# Designing a nanobody against a Bradyrhizobium protein

Our target is a syntaxin N-terminal domain-containing protein from Bradyrhizobium.

Target sequence: MTELEVIAKNILGLKQLLRVAWEDLGSTHLGLSERREIRSQMRRAAADLHHALQDFQDEHDRLRKLHAEKCEKEAPRRVKLRLVD

Starting nanobody, numbered sequentially rather than by an antibody scheme: QVQLQESGGGLVQPGGSLRLSCAASGSISNMNDMGWYRQAPGKQREPVAISKFFGITEYAEPVKGRFTISRDNAQNKVYLQMNSLKPEDTAVYYCWLRDFVNQESSWGQGTQVTVSS

Every structure and binding effect we discuss comes from computation rather than measurement.

## 1. Q103Y

We begin with Q103Y, in the nanobody's CDR3, and predicted binding is weaker than for the starting design. The mutation trades a flexible amide for a bulky aromatic ring. Neither version can be placed reliably on the target, so we have no contacts to explain the drop. The starting design remains our template, the best design so far, on which each new mutant is built.

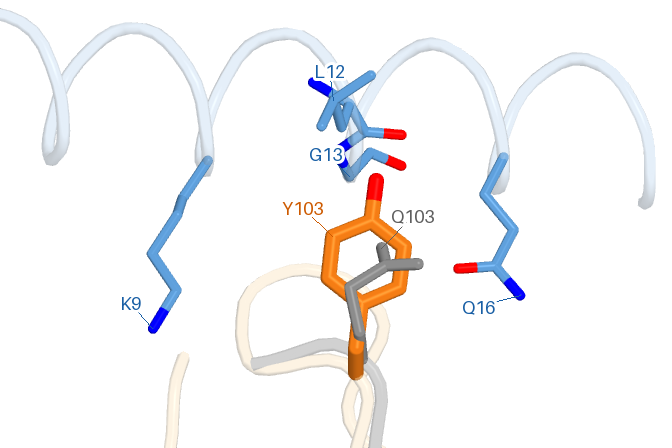
Q103Y, with the old side chain in gray, the new one in orange, and target Lys9, Leu12, Gly13 and Gln16 in blue. Each close-up shows one of several predicted models, with close polar atoms joined by dashes; some don't hold up in repeat predictions, and the text doesn't count them.

## 2. E58N

With E58N, in CDR2, interaction with the target is expected to be essentially unaffected. Asparagine removes a negative charge and shortens the side chain, but it finds no consistent partner on the target. Since the template's own placement is uncertain, we cannot say what Glu58 contributes there. We keep the glutamate.

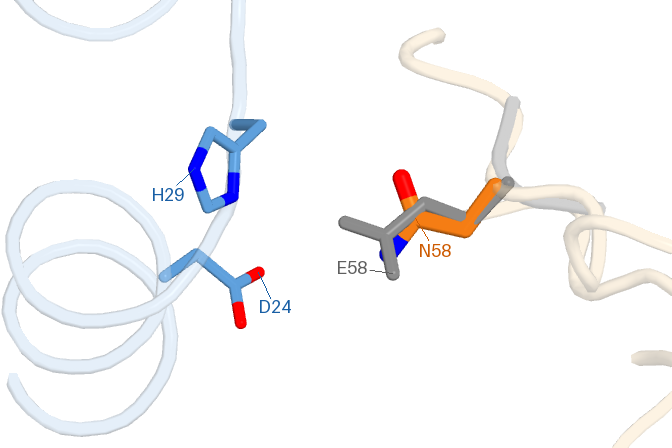
E58N, shown with target Asp24 and His29.

## 3. M31I

For M31I, in CDR1, the computed effect on binding is unfavorable. Both residues are hydrophobic, but methionine is long and flexible, whereas isoleucine branches close to the backbone. Shape may therefore matter here, although without a trustworthy pose for either design that is only a guess. Met31 stays.

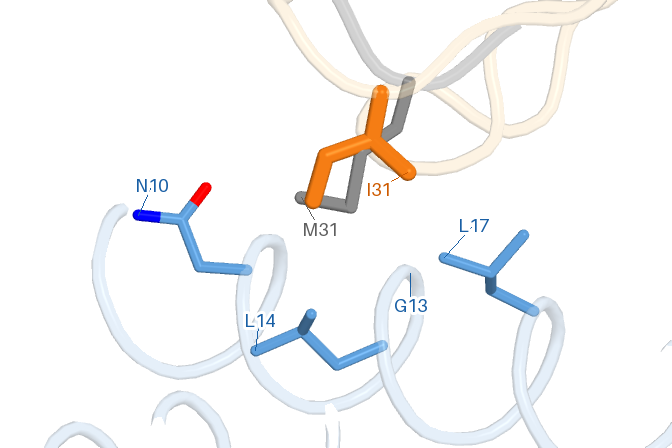
M31I, shown with target Asn10, Gly13, Leu14 and Leu17.

## 4. F53M

Back in CDR2, the F53M mutant's engagement with the target is predicted to fade. A flat, rigid ring gives way to a flexible chain, which suggests that hydrophobicity alone is not enough at this position. Again, neither complex is defined well enough to point to a particular contact, and we retain Phe53.

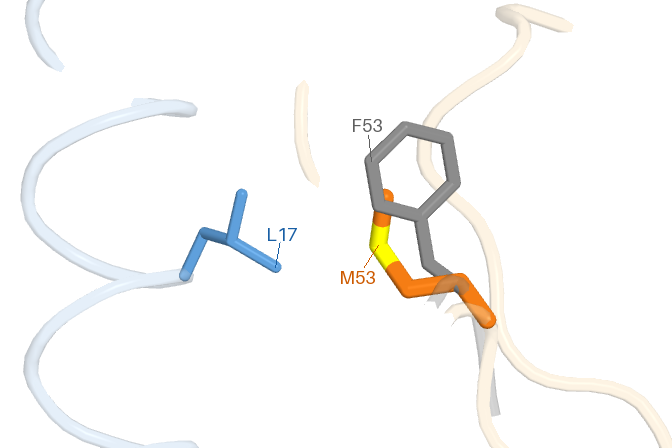
F53M, shown with target Leu17.

## 5. V101Y

Modelled binding after V101Y, in CDR3, is far stronger. The nanobody now settles into a credible pose, with Tyr101 lying against target Lys9 and Asn10. Tyrosine reaches farther than valine, and its ring can rest along the hydrocarbon part of a lysine while its hydroxyl tolerates polar surroundings. That reach plausibly anchors the loop on the target helix. This mutant becomes the template.

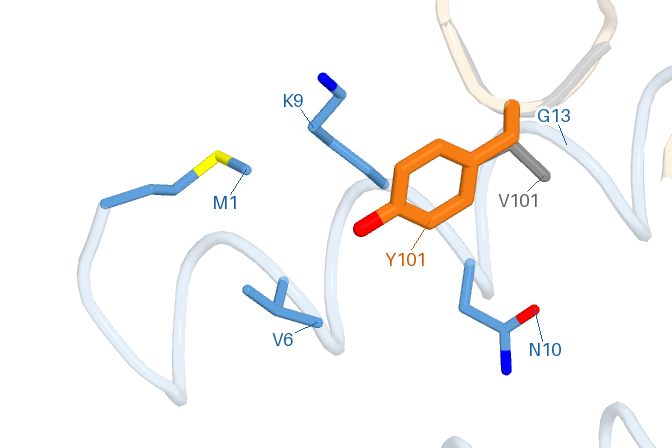
V101Y, shown with target Met1, Val6, Lys9, Asn10 and Gly13.

## 6. F100W

Next door, under F100W, interaction with the target is predicted to be disfavored. In the template, Phe100 covers target Gly13, Gln16, Leu17 and Val20. Tryptophan holds on to the rest but loses Gly13. Glycine leaves a shallow hollow on a helix surface, and we can infer that a phenyl ring fits there more closely than the larger indole. We stay with Phe100.

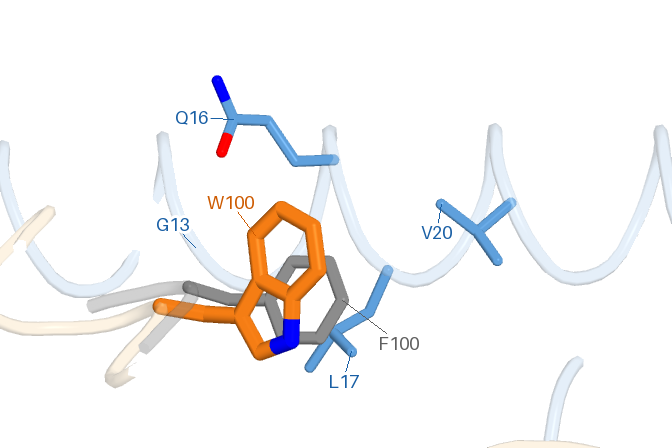
F100W, shown with target Gly13, Gln16, Leu17 and Val20.

## 7. K52D

The prediction for K52D, in CDR2, gives its effect on binding as strongly unfavorable. The template's Lys52 forms a salt bridge with target Asp24, whereas the mutant has no dependable pose at all. The likely reason is that we have replaced a long, positive side chain with a short, negative one, turning attraction into repulsion. Lys52 is retained.

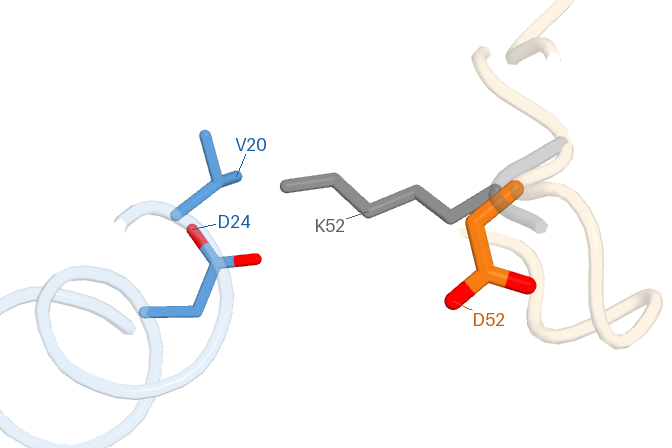
K52D, laid onto the template's pose, with target Val20 and Asp24.

## 8. Q103E

With Q103E, in CDR3, computed engagement with the target fades sharply. The template's Gln103 only grazes target Leu12 and Gly13, yet with glutamate the complex is no longer well defined. The two side chains have nearly the same shape, so we might suspect the added charge or the lost hydrogen-bond donor. Such light contacts do not explain the size of the effect. We keep Gln103.

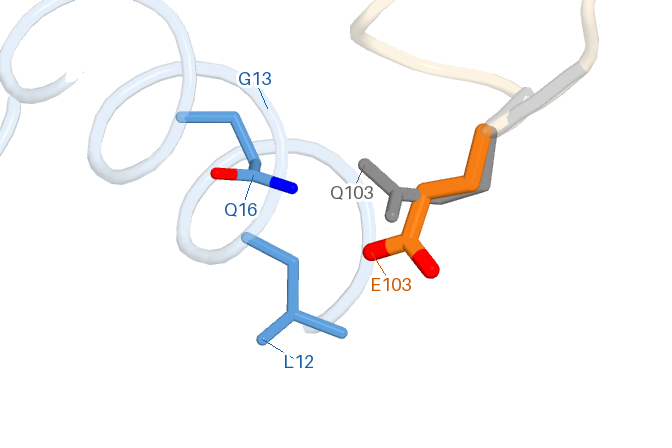
Q103E, shown with target Leu12, Gly13 and Gln16.

## 9. F100I

Binding after F100I, also in CDR3, is predicted to be far weaker. Where Phe100 spreads across target Gly13, Gln16, Leu17 and Val20, the isoleucine mutant cannot be positioned with confidence. Taken together with the tryptophan result, this suggests a site that prefers a flat ring of moderate size: a larger ring costs something, and a branched aliphatic group costs much more. The template is unchanged.

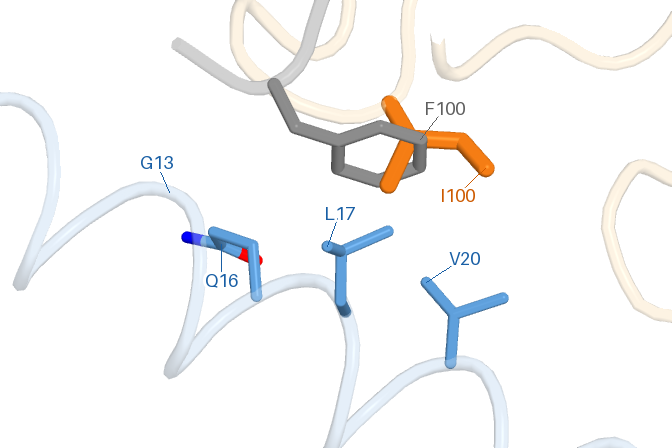
F100I, shown with target Gly13, Gln16, Leu17 and Val20.

## 10. R98Y

Under R98Y, in CDR3, interaction with the target is expected to be favored. The template's Arg98 sits near target Arg19, positive beside positive. Tyrosine removes that pairing, rests against target Gln16 and forms a hydrogen bond to it. Both the relief of repulsion and the new contact may help, and this mutant cannot separate them.

The gain comes even though the nanobody's Phe100 gives up its contact with target Val20. Our template is now R98Y+V101Y.

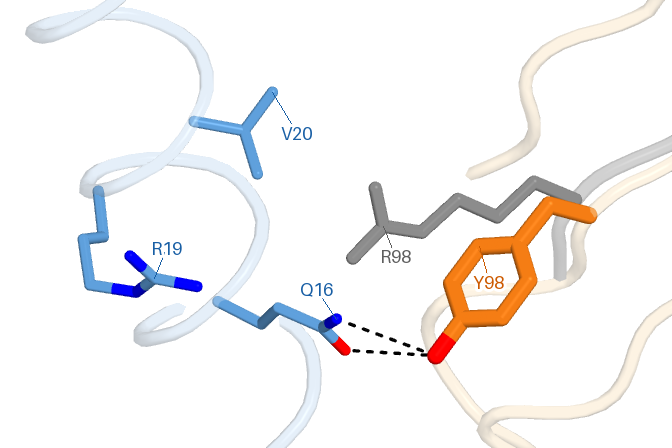
R98Y, shown with target Gln16, Arg19 and Val20.

## 11. F54Y

For F54Y, in CDR2, the modelled effect on binding is strongly unfavorable. Phe54 nestles among target Leu17, Ala21, Gln41, Met42 and Ala45, a largely nonpolar patch. Tyrosine keeps Ala21 and Gln41, picks up Ile38 and hydrogen-bonds to Asp24, but leaves Leu17, Met42 and Ala45 behind. The nanobody's Ile56 also loses touch with target Asp24.

It appears that the hydroxyl suits this patch poorly and draws the ring toward a polar partner. Notice that a new hydrogen bond need not repay the packing it displaces. We keep Phe54.

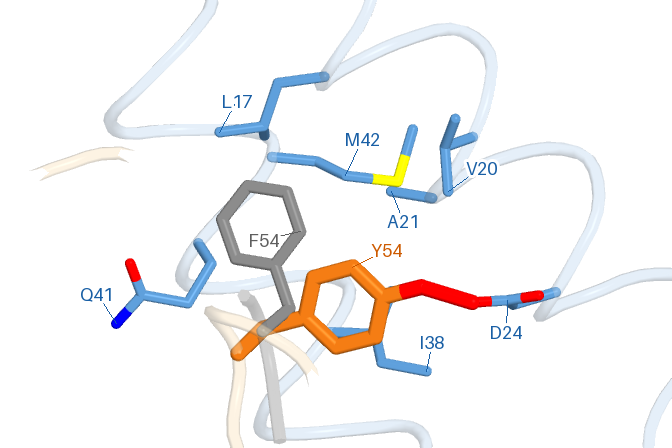
F54Y, shown with target Leu17, Val20, Ala21, Asp24, Ile38, Gln41 and Met42.

## 12. G55T

One residue along, the G55T mutant's engagement is predicted to weaken. Gly55 has no lasting contact with the target. Threonine just brushes target Gln41, while the neighboring nanobody residue, Ile56, loses target Leu30. Glycine allows backbone angles that a branched residue resists, so its role may be to let CDR2 turn and position its other side chains. Gly55 stays.

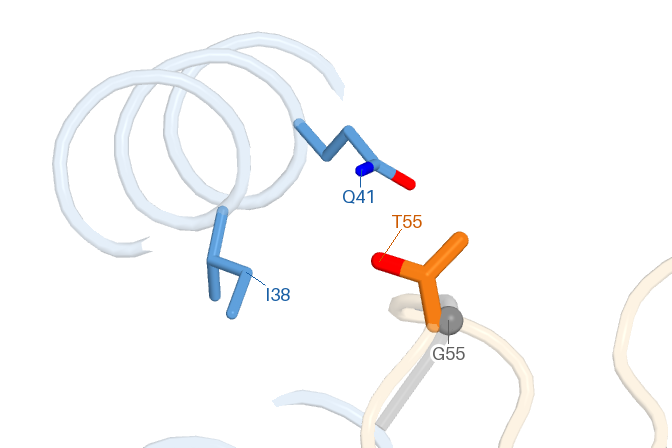
G55T, shown with target Ile38 and Gln41.

## 13. Q103P

Computed binding after Q103P, in CDR3, is far weaker. In this template Gln103 skims target Leu12, Gly13 and Gln16, and with proline no reliable pose emerges. Proline restricts the backbone and removes its amide hydrogen. Since tyrosine and glutamate also fare poorly here, glutamine may help maintain the loop's shape, though its contacts with the target cannot establish that. We leave it in place.

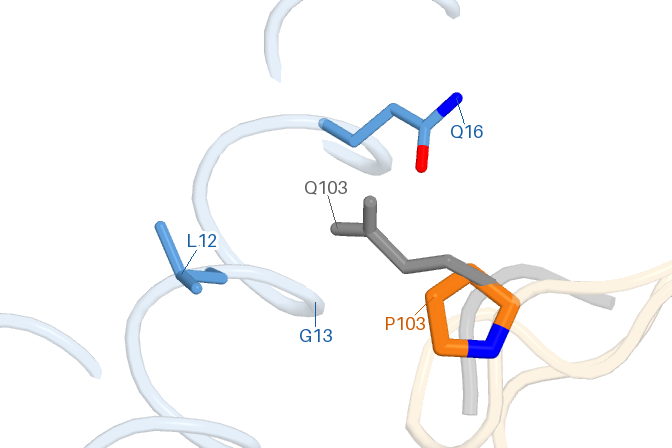
Q103P, laid onto the template's pose, with target Leu12, Gly13 and Gln16.

## 14. Y101I

With Y101I, in the same loop, interaction with the target is predicted to be strongly disfavored. Tyrosine's packing against target Lys9 and Asn10 dwindles to glancing contact with those residues and Gly13. The nanobody's Met31 also loses its hold on target Gly13. Isoleucine branches near the backbone, like the original valine, and both probably lack the reach to lie along this polar stretch of helix. Tyr101 remains.

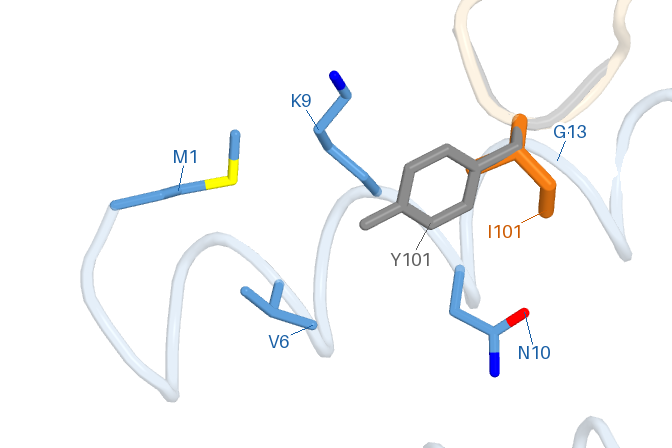
Y101I, shown with target Met1, Val6, Lys9, Asn10 and Gly13.

## 15. F53Y

The prediction for F53Y, in CDR2, puts its effect on binding at roughly neutral. Either ring rests on target Leu17, so the hydroxyl seems to find room without adding anything useful. Given the earlier methionine result, the ring is probably what counts. Compare position 54, where the same chemical change is very costly: adjacent residues can face quite different environments. With no clear gain, we keep Phe53.

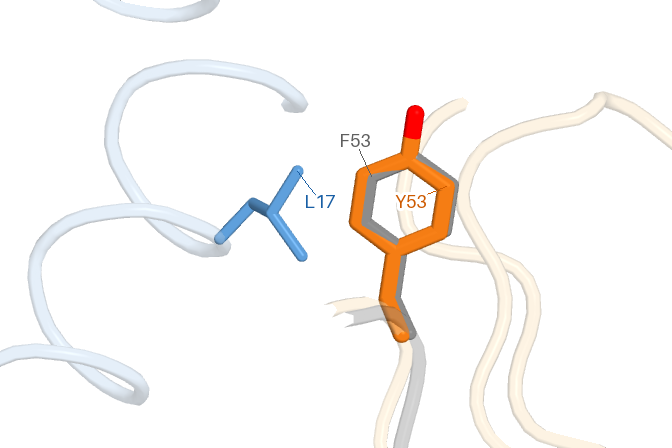
F53Y, shown with target Leu17.

## 16. I56T

For I56T, also in CDR2, modelled engagement with the target falls steeply. Ile56 spans target Asp24, Leu30 and Ile38, whereas threonine reaches only Ile38. Threonine preserves the branching but is shorter and more polar, so the loss most likely reflects the missing hydrocarbon surface. Ile56 stays in the template.

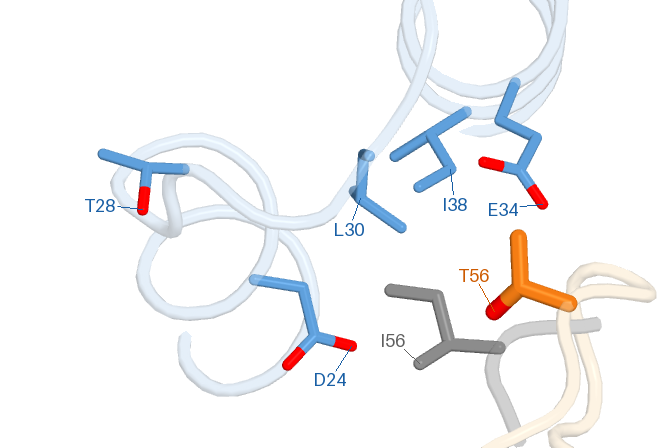
I56T, shown with target Asp24, Thr28, Leu30, Glu34 and Ile38.

## 17. Y101E

Binding after Y101E, in CDR3, is expected to be weaker. Glutamate still lies against target Lys9 and Asn10, but no salt bridge to the lysine appears. Elsewhere, the nanobody's Ile56 loses target Leu30, and its Phe100 loses target Gly13.

Glutamate's reach may explain why it suffers less than isoleucine, while tyrosine's broad ring may seat the whole nanobody better. We keep Tyr101.

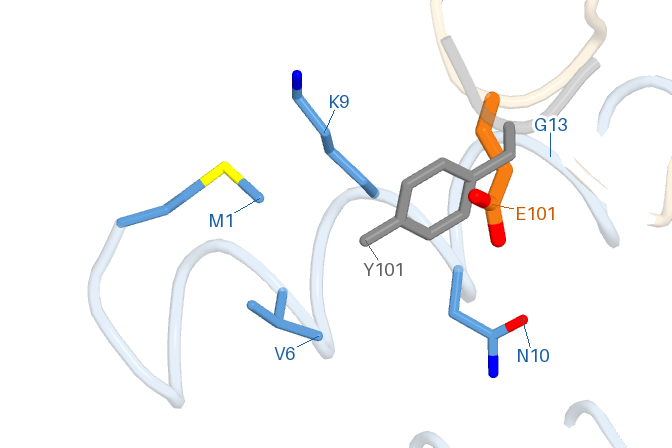
Y101E, shown with target Met1, Val6, Lys9, Asn10 and Gly13.

## What this target wants from a binder

Our best design overall is R98Y+V101Y. It is predicted to bind far better than the starting nanobody, with moderate confidence in the modelled interface.

Final sequence: QVQLQESGGGLVQPGGSLRLSCAASGSISNMNDMGWYRQAPGKQREPVAISKFFGITEYAEPVKGRFTISRDNAQNKVYLQMNSLKPEDTAVYYCWLYDFYNQESSWGQGTQVTVSS

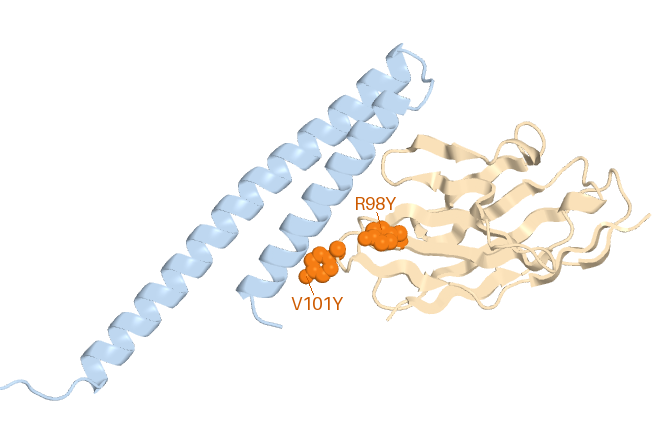
The final complex, with the target in pale blue, the nanobody in pale orange, and the R98Y+V101Y side chains as orange spheres.

In CDR3, the predictions favor aromatic rings laid along the target helix. Tyr101 meets target Lys9 and Asn10, and it outperforms glutamate and, by a wide margin, valine and isoleucine. Phe100 covers target Gly13, Gln16 and Leu17, where neither tryptophan nor isoleucine does as well. At position 98, a tyrosine that hydrogen-bonds to target Gln16 is preferred to an arginine near target Arg19.

In CDR2, they favor a positive Lys52 opposite target Asp24, supported by hydrophobic packing. That means phenylalanine or tyrosine at 53 against target Leu17, phenylalanine at 54 in the patch around target Ala21 and Met42, and isoleucine at 56 against target Leu30 and Ile38. From CDR1, Met31 lies over target Gly13, Leu14 and Leu17.

We know less about the nanobody's Asn102, which hydrogen-bonds to target Lys9 but is never varied. Its Glu58 sits near the like-charged target Asp24, yet the only mutation there, made before a reliable pose emerges, changes little.

Finally, the predictions argue against reversing the charge at nanobody position 52, introducing a hydroxyl at 54 or 56, and putting a branched residue at 31. They also favor leaving Gly55 and Gln103 alone: a residue that makes little contact with the target can still be costly to replace.